A binder for this site has to cover exposed hydrophobic and aromatic side chains, mostly on helices, while accommodating the lysines and glutamate among them. The target is a polymerase beta nucleotidyltransferase domain-containing protein from unclassified Candidatus Aminicenantes, possibly just one domain of it, and the binder is an antibody Fv. Nothing here is measured in a lab: all structures and outcomes are computed predictions.

Target sequence: MKKEIIKKIQEHLSLRKEILFAYLYGSFLEGKDFKDIDVGIYLDEEKLTRIDSIDYEITLSLSLQKEIKIPFDVKIINLAPLSFKYHVTLGYLLFCRDEAKREEFLCHTWMLYFDFLPAAKNYLKEVLYD

Starting Fv, numbered sequentially along each chain: VH: QVQLVQSGAEVKKPGSSVKVSCKASGGTFFIYPISWVRQAPGQGLEWMGSIDPVLDTANYAQKFQGRVTITADESTSTAYMELSSLRSEDTAVYYCARLDYFFLEHWGQGTLVTVSS VL: DIQMTQSPSSVSASVGDRVTITCRASQGVLLYLNWYQQKPGKAPKLLIYAVSQLASGVPSRFSGSGSGTDFTLTISSLQPEDFATYYCQQGKSGITFGQGTKVEIK

Computed backbone of the complex, before any changes:
């Protein structure tokens, strides 16, 4: 069941040349109970400058829902917050048409996240906790 | 807590085939590739191939292309490695391991395959 | 395709010694470089992933560093339980292990 859903998502997204790579993440991967399917997409940078990101996300989410009959939450990840980019890249790689760009994104995200994480945890303990 | 449990040791004659199983439990089987790595006595680790259980497609090391077949059964959370046309140099411990992104964090206990006449 | 060469092949060392193992890739592997420890009769155990990140439960005397094609595993103060064989592994293109480095008691 989930394998067939993943294959349909791959086919749907792969037809959109502006999407360079995409990840599946969130509760759909973690267990049997989920409300929607979370997808992170990386767009061609030239196309990103010419679109309304919110409209693109909503339109694609609805297009996927129409085909697959499950709610989708599509997010563009190009300029997303660091912790979000890290957690999305821990997901399942749906497809990739530009491996150099994907590697650049992943390495930059993971290296920054590893440098950031100890400092962020310490700051939060001092400000928000005991 | 992911656990990988492999089938028991086997003794085989040259020219035959062996099929080793690897059953996963305690985690999400269906999205993580399963890799097969062997180790001949006194030798290093040698990757044989991996299977993507979503796509049911396997990727093999060049050395083993044509002799190894890796499959997966999602309904039983079990991966299989079959090596054909066995030779004495195929005597080794065969490990399965789950590929988390690009590293192998969870390993099976190993299966000794002995090829002798 | 990507060959991994470890150096040295073996090290004789005493408890408390600093041990350094190097690994060279035939081409750049980005962050896709990992280290494993293996004791006789046991499956390998992940020590370090993504060049420098300690796997869960690994003591802080282990550290990893490097970039591009050249990487290093360091044991700052060798303990009795550290006598084992160590392997580097690249995950950028397929999977390739180094030939291993055996750390023995002198």
């Amino acid at each position: 069941m989930k394998k067939e859903i993943i294959k349909k998502i791959q086919e749907h997204l792969s037809l959109r040349k502006e999407i360079l790579f995409a990840y599946l993440y969130g509760s759909f991967l973690e267990g049997k109970d989920f409300k929607d399917i979370d997808v992170g997409i990386y767009l061609d940078e030239e196309k990103l400058t010419r679109i309304d990101s919110i409209d693109y996300e909503i339109t694609l989410s609805l297009s996927l829902q129409k085909e697959i009959k499950i709610p989708f939450d599509v997010k563009i990840i190009n300029l997303a917050p660091l912790s979000f980019k890290y957690h999305v890249t821990l997901g399942y790689l749906l497809f990739c048409r530009d491996e150099a760009k994907r590697e650049e994104f992943l390495c930059h995200t993971w290296m920054l996240y590893f440098d950031f994480l100890p400092a962020a945890k310490n700051y939060l303990k001092e400000v928000l906790y005991d | 807590q992911v656990q990988l449990v492999q089938s028991g040791a086997e003794v085989k004659k040259p020219g035959s085939s062996v099929k080793v199983s690897c059953k996963a439990s305690g985690g999400t089987f269906f999205i993580y590739p399963i890799s097969w790595v062997r180790q001949a006595p006194g030798q290093g680790l040698e990757w044989m191939g991996s299977i993507d259980p979503v796509l049911d497609t396997a990727n093999y090391a060049q050395k083993f292309q044509g002799r190894v077949t890796i499959t997966a059964d999602e309904s039983t959370s079990t991966a299989y490695m079959e090596l054909s046309s066995l030779r004495s140099e195929d005597t080794a411990v065969y490990y399965c391991a789950r590929l988390d992104y690009f590293f192998l964090e969870h390993w099976g206990q190993g299966t000794l395959v002995t090829v002798s006449s | 395709d990507i060959q991994m060469t470890q150096s040295p092949s073996s090290v004789s060392a005493s408890v408390g010694d600093r041990v350094t193992i190097t690994c060279r890739a035939s081409q750049g592997v980005l962050l896709y470089l990992n280290w494993y420890q293996q004791k006789p009769g046991k499956a390998p155990k992940l020590l370090i992933y993504a060049v420098s990140q300690l796997a869960s439960g690994v003591p802080s005397r282990f550290s990893g560093s490097g970039s591009g094609t050249d990487f290093t595993l360091t044991i700052s103060s060798l303990q009795p339980e550290d006598f084992a064989t160590y392997y580097c592994q690249q995950g950028k293109s397929g999977i390739t292990f180094g030939q291993g480095t055996k750390v023995e008691i002198k």

At the outset, the heavy chain covers the target's N-terminal helix and Tyr92, with CDR-H3 reaching Trp110. The light chain follows the target helix from Glu103 to Phe114.

Round 1 puts phenylalanine in place of heavy-chain Leu55 and arginine in place of light-chain Lys92, and predicted affinity rises. The leucine only grazes target Gln10 and Tyr92, whereas the ring lies against both and reaches Lys7, plausibly filling spare room. Arginine preserves the salt bridge to target Glu103, which light-chain Tyr32 now also touches. Both mutations are carried forward.

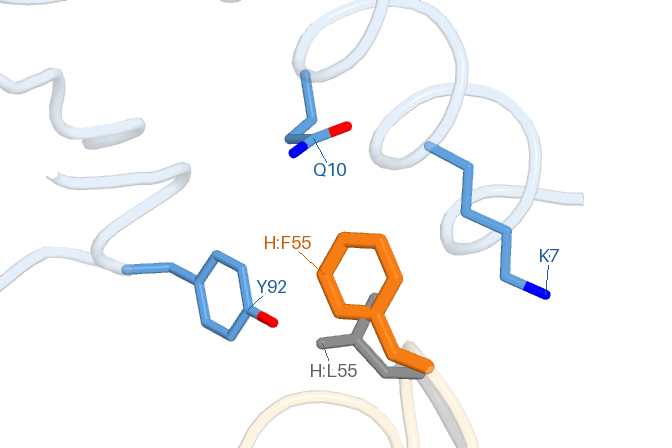
Phenylalanine in place of heavy-chain Leu55 beside target Lys7, Gln10 and Tyr92, with the old side chain gray, the new one orange and the target blue. Here and below, any dashes link polar atoms that lie close in one sampled model; the text follows the consensus of the predictions, so the two can differ.

Round 2 tries phenylalanine in place of heavy-chain Tyr101 and valine in place of light-chain Leu31. The pair is predicted to impair binding. Phenylalanine still touches target Leu90 but lacks the hydroxyl to hydrogen-bond with its backbone, and the shorter valine keeps target Cys107 but loses Met111. Either loss could be responsible, and neither mutation is kept.

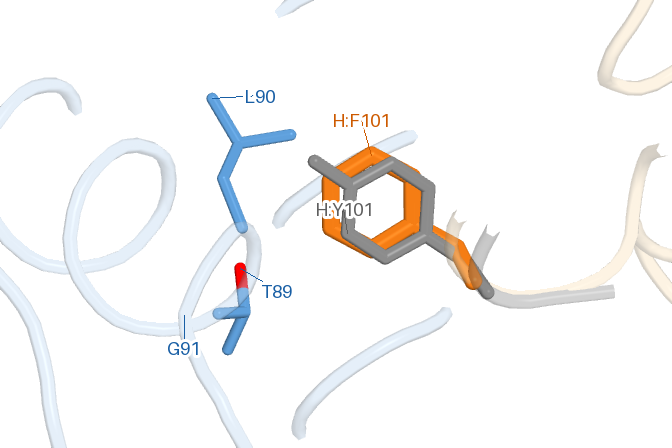
Phenylalanine in place of heavy-chain Tyr101, with target Thr89, Leu90 and Gly91.

In round 3, with leucine in place of heavy-chain Phe30 and phenylalanine in place of light-chain Leu31, the modelled interaction gets stronger. Phe30 has no consistent partner by this stage, while leucine settles against target Lys2 and Lys3. The new light-chain ring adds target Leu106 and Trp110 to Cys107 and Met111, suggesting a good fit to this hydrophobic patch. Light-chain Tyr49 gains target Phe114, although light-chain Leu30 leaves Cys107. This becomes the best design so far.

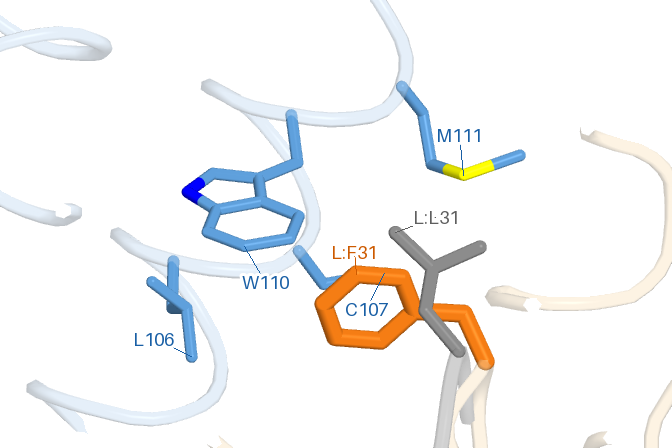
Phenylalanine in place of light-chain Leu31, with target Leu106, Cys107, Trp110 and Met111.

Round 4 combines threonine in place of heavy-chain Val54, arginine in place of heavy-chain Tyr101 and valine in place of light-chain Phe31. Predicted affinity falls sharply. The Fv has no reliable placement, so only the old contacts offer clues: a hydroxyl would face target Ile6 and Tyr92, a charge would meet Leu90 and Trp110, and the Cys107 patch would lose its covering ring. All three are dropped.

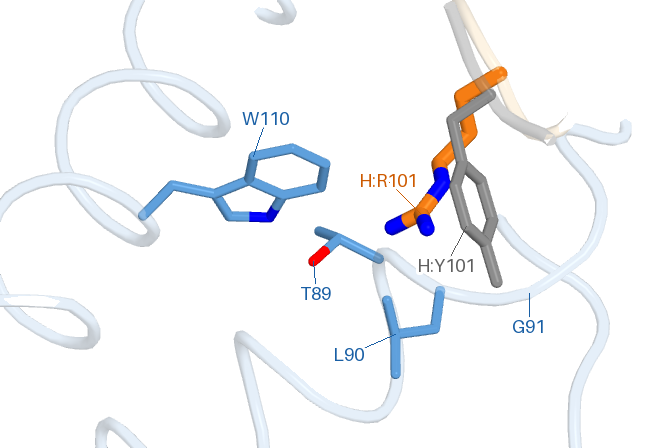
Arginine in place of heavy-chain Tyr101, with target Thr89, Leu90, Gly91 and Trp110.

Serine in place of heavy-chain Thr28 and aspartate in place of light-chain Phe31, in round 5, are predicted to be severely damaging. The binding geometry becomes uncertain, and the pair is discarded. Serine could in principle keep threonine's hydrogen bond to the backbone of target Leu29, so the likelier problem is a carboxylate facing the hydrophobic patch.

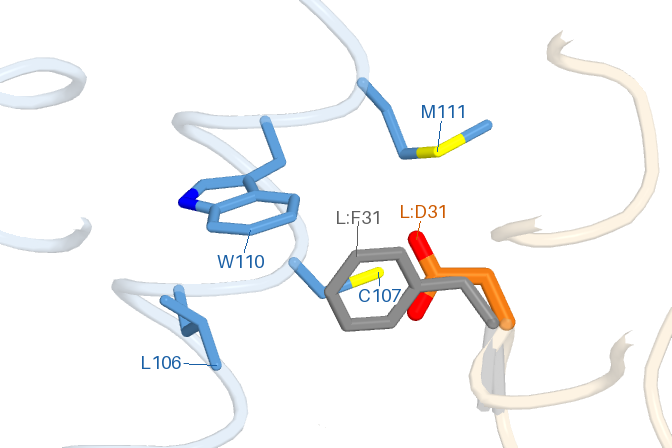
Aspartate in place of light-chain Phe31, laid onto the earlier design's pose, with target Leu106, Cys107, Trp110 and Met111.

Round 6 brings asparagine in place of heavy-chain Ile31, isoleucine in place of heavy-chain Phe55 and tryptophan in place of light-chain Phe31. The set is expected to reduce affinity greatly and is not kept. With no dependable model of the complex, the cause stays open. Asparagine may suit target Leu29 and Tyr92 poorly, isoleucine may not span Lys7 to Tyr92, and tryptophan may be too bulky for the Cys107 patch.

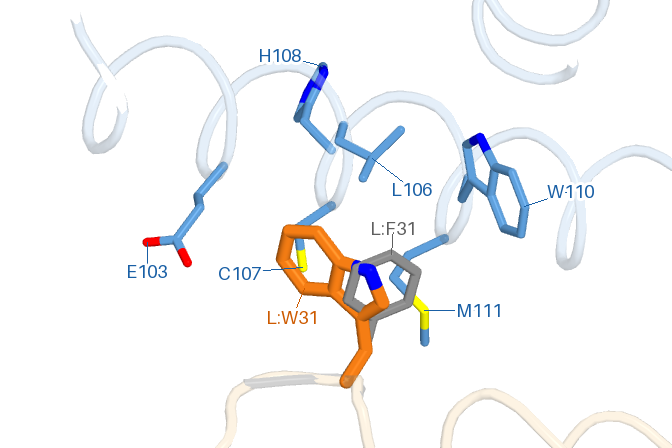
Tryptophan in place of light-chain Phe31, laid onto the earlier design's pose, with target Leu106, Cys107, Trp110 and Met111 among its neighbours.

Round 7 has isoleucine in place of heavy-chain Asp52, methionine in place of heavy-chain Val54 and methionine in place of light-chain Tyr32. The modelled interaction gets much weaker, and no convincing arrangement emerges. Isoleucine cannot reproduce Asp52's hydrogen bond to target Tyr92. The methionines replace a compact contact with target Ile6 and Tyr92 and a ring against Glu103 and Leu106. The best design so far stands.

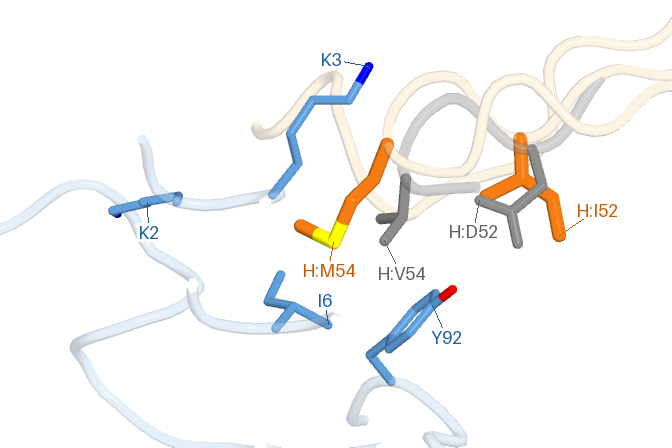
Methionine in place of heavy-chain Val54 and isoleucine in place of heavy-chain Asp52, laid onto the earlier design's pose, with target Lys2, Lys3, Ile6 and Tyr92.

For round 8, arginine in place of heavy-chain Thr28 joins leucine in place of both heavy-chain Phe102 and light-chain Tyr32. Together they are predicted to impair binding heavily. Arginine keeps the backbone hydrogen bond to target Leu29 and adds one to Glu30, and Leu102 still meets target Trp110. Leu32, however, loses hold of target Glu103 and Leu106. The added contacts may not repay the removal of two rings, and the set is dropped.

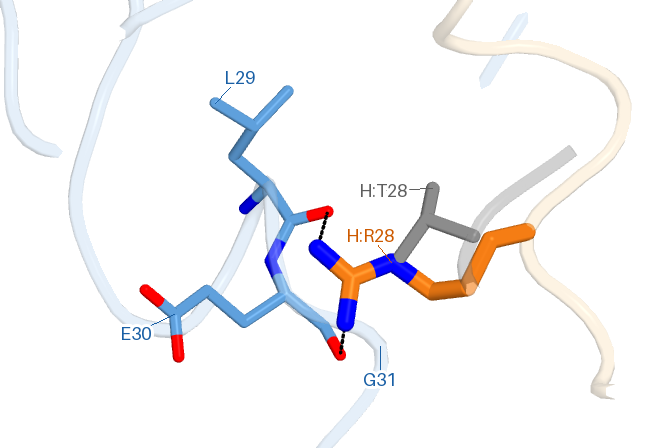
Arginine in place of heavy-chain Thr28, with target Leu29, Glu30 and Gly31.

Round 9 again uses arginine in place of heavy-chain Thr28, now with glutamate in place of heavy-chain Val54. Predicted affinity drops steeply, and the Fv cannot be placed with confidence. Glutamate would bring a charge against target Ile6 and Tyr92, a plausible penalty, though the arginine may contribute too. Both are set aside.

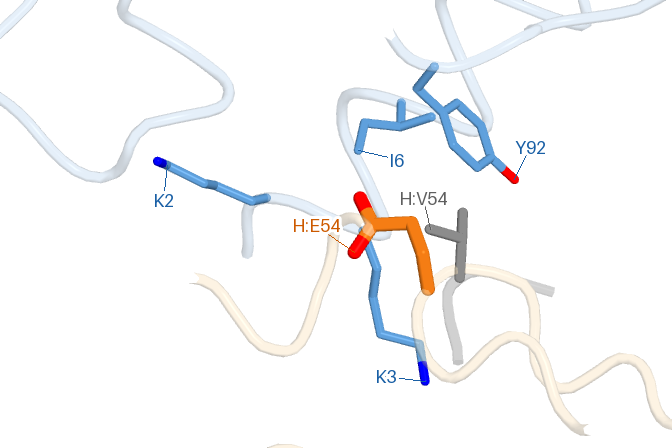
Glutamate in place of heavy-chain Val54, laid onto the earlier design's pose, with target Lys2, Lys3, Ile6 and Tyr92.

Round 10 introduces valine in place of heavy-chain Ile31, aspartate in place of light-chain Tyr32 and leucine in place of light-chain Tyr49. This is predicted to be highly damaging and is not retained. The complex is too uncertain to show new contacts. Valine is a modest trim beside target Leu29 and Tyr92, but aspartate could repel target Glu103, and the framework loses its ring against Phe114.

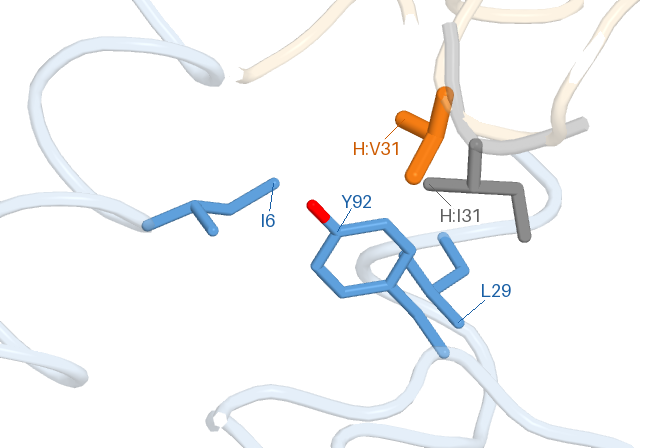
Valine in place of heavy-chain Ile31, with target Ile6, Leu29 and Tyr92.

With tryptophan in place of heavy-chain Tyr101 and threonine in place of heavy-chain Phe102, round 11 is expected to reduce affinity. Tryptophan touches target Trp110 but gives up Leu90, hydrogen bond included, while threonine seems too short to reach Trp110. Light-chain Tyr32 also slips off target Glu103. The original CDR-H3 stays.

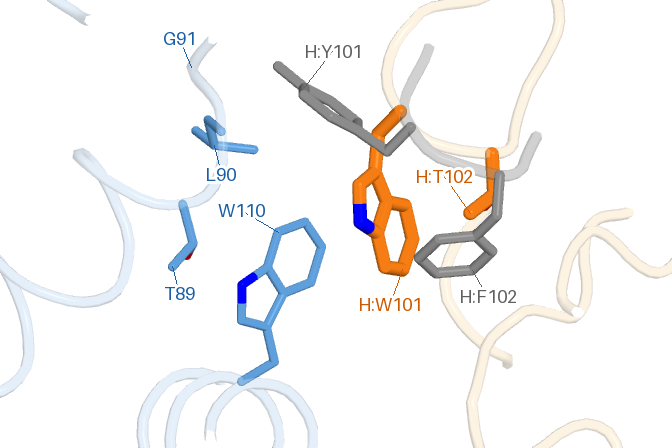
Tryptophan in place of heavy-chain Tyr101 and threonine in place of heavy-chain Phe102, with target Thr89, Leu90, Gly91 and Trp110.

Round 12 combines threonine in place of heavy-chain Ile31, phenylalanine in place of light-chain Tyr32 and arginine in place of light-chain Ser93. The trio is predicted to improve binding. Threonine keeps target Leu29 and Tyr92, and phenylalanine keeps Glu103 and Leu106. Where serine had no regular partner, arginine forms a salt bridge with target Glu103, and light-chain Arg92 now also lies against that glutamate. The charge pairing is the most visible gain, though it is not tested alone. All three enter the best design so far.

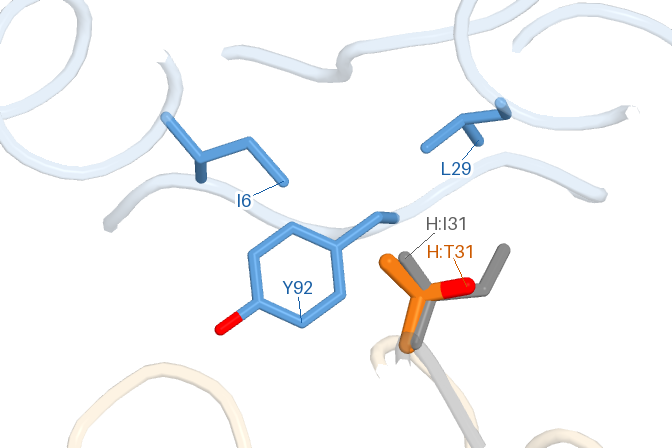
Threonine in place of heavy-chain Ile31, with target Ile6, Leu29 and Tyr92.

In round 13, threonine in place of heavy-chain Asp56 and isoleucine in place of light-chain Phe31 make the modelled interaction weaker. The salt bridge to target Lys3 dwindles to a glancing touch, and isoleucine holds target Cys107, Trp110 and Met111 but misses Leu106. Light-chain Leu30 and Phe32 pick up Cys107, apparently too little to compensate, while heavy-chain Leu30 loses target Lys3 and heavy-chain Thr31 loses Tyr92. Neither mutation is kept.

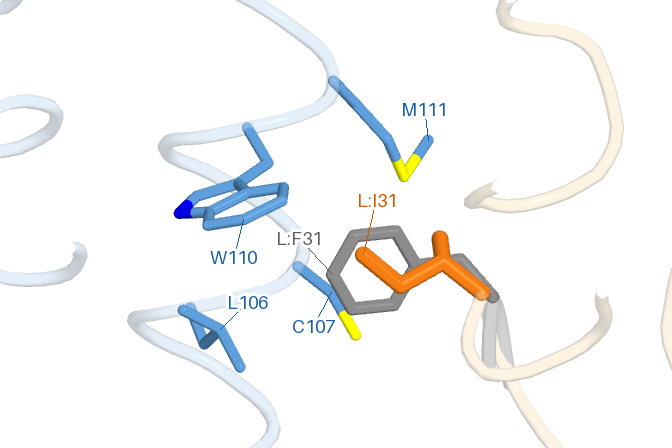
Isoleucine in place of light-chain Phe31, with target Leu106, Cys107, Trp110 and Met111.

Round 14 places glutamate in place of heavy-chain Thr28 and leucine in place of light-chain Gln53. Predicted affinity falls a long way, leaving no trustworthy bound structure, and the pair is dropped. Thr28 by now only brushes target Leu29, and leucine would seem a reasonable substitute for glutamine against target Phe114, so the contacts do not explain the result.

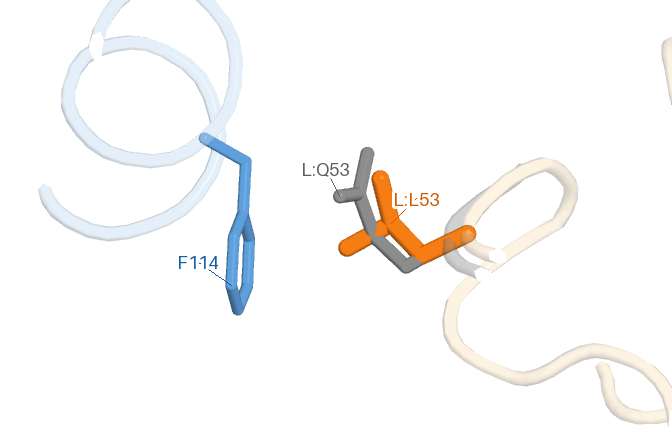
Leucine in place of light-chain Gln53, with target Phe114.

Round 15 pairs methionine in place of heavy-chain Asp52 with isoleucine in place of light-chain Phe31, and is predicted to be very damaging. Isoleucine again misses target Leu106. Methionine loses the hydrogen bond to target Tyr92, merely skimming it and Leu29, and the Fv shifts. The heavy chain gains contacts with target Ile6, Glu30 and Tyr86, but its Leu30 leaves Lys2 and Lys3, and its Thr31 leaves Tyr92. Since the same isoleucine accompanies a smaller loss in round 13, Asp52 probably helps anchor the Fv. Both mutations are discarded.

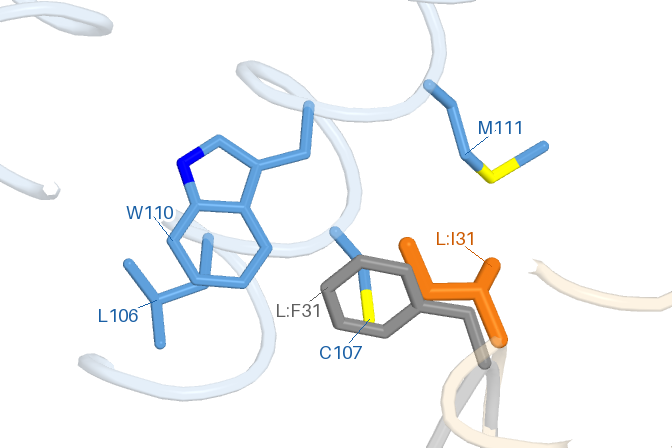
Isoleucine in place of light-chain Phe31, with target Leu106, Cys107, Trp110 and Met111.

Round 16 tries phenylalanine in place of heavy-chain Leu30 and serine in place of heavy-chain Thr31, which are expected to reduce affinity. The ring keeps target Lys2 but trades Lys3 for Ile6. Serine keeps target Leu29 and loses Tyr92, perhaps for want of threonine's methyl group. Neither is adopted.

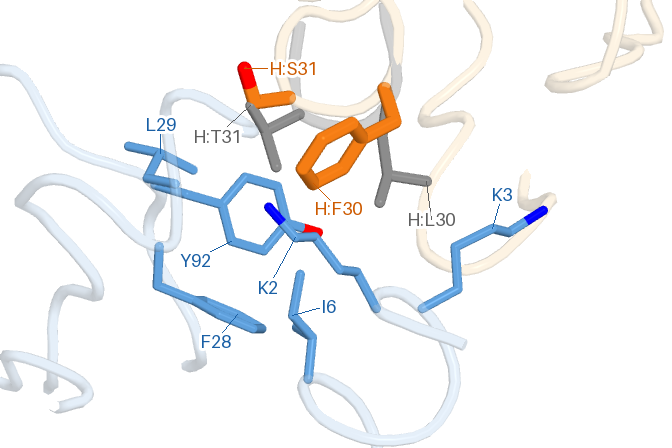
Phenylalanine in place of heavy-chain Leu30 and serine in place of heavy-chain Thr31, with target Lys2, Lys3, Ile6, Leu29 and Tyr92 among the residues shown.

The best design overall comes from round 12. It has heavy-chain Leu30, Thr31 and Phe55 and light-chain Phe31, Phe32, Arg92 and Arg93, and is predicted to bind far better than the start, with a confidently modelled interface.

Final Fv: VH: QVQLVQSGAEVKKPGSSVKVSCKASGGTFLTYPISWVRQAPGQGLEWMGSIDPVFDTANYAQKFQGRVTITADESTSTAYMELSSLRSEDTAVYYCARLDYFFLEHWGQGTLVTVSS VL: DIQMTQSPSSVSASVGDRVTITCRASQGVLFFLNWYQQKPGKAPKLLIYAVSQLASGVPSRFSGSGSGTDFTLTISSLQPEDFATYYCQQGRRGITFGQGTKVEIK

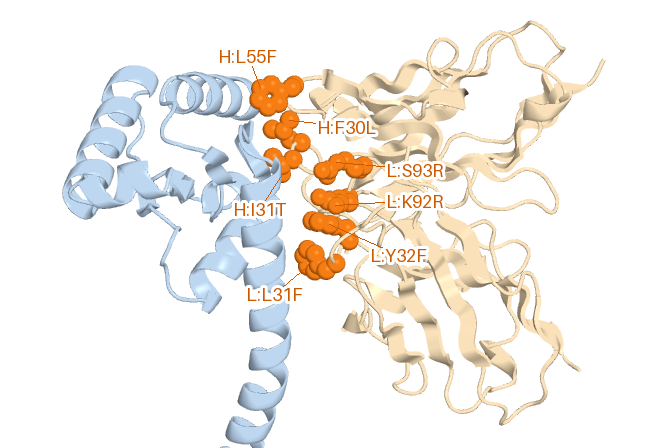
The whole final complex, with the target pale blue, the binder pale orange and the side chains that differ from the start as orange spheres.

Every round changes several residues, so preferences at single positions remain inferences. Along the target's Glu103 to Phe114 helix, the predictions favor aromatic cover with positive charge at one end. Light-chain Phe31 spans Leu106, Cys107, Trp110 and Met111, with light-chain Phe32 beside it and heavy-chain Phe102 on Trp110. Light-chain Arg92 and Arg93 pair with Glu103, while light-chain Tyr49 and Gln53 meet Phe114. Heavy-chain Tyr101 supplies both a ring and a hydrogen bond at target Leu90.

Around target Tyr92 and the N-terminal helix, the predictions favor heavy-chain Asp52 for its hydrogen bond to Tyr92 and Asp56 for its salt bridge to Lys3, whose other partner is the backbone of heavy-chain Pro53. Compact Leu30, Thr31 and Val54 and the ring of Phe55 complete this heavy-chain surface.

The predictions argue against charges on the hydrophobic patches, an acid near target Glu103, non-aromatic replacements for the interface rings, and loss of the polar links to target Lys3, Leu90 and Tyr92. Extra bulk is no guarantee either, since both designs that introduce tryptophan fare worse.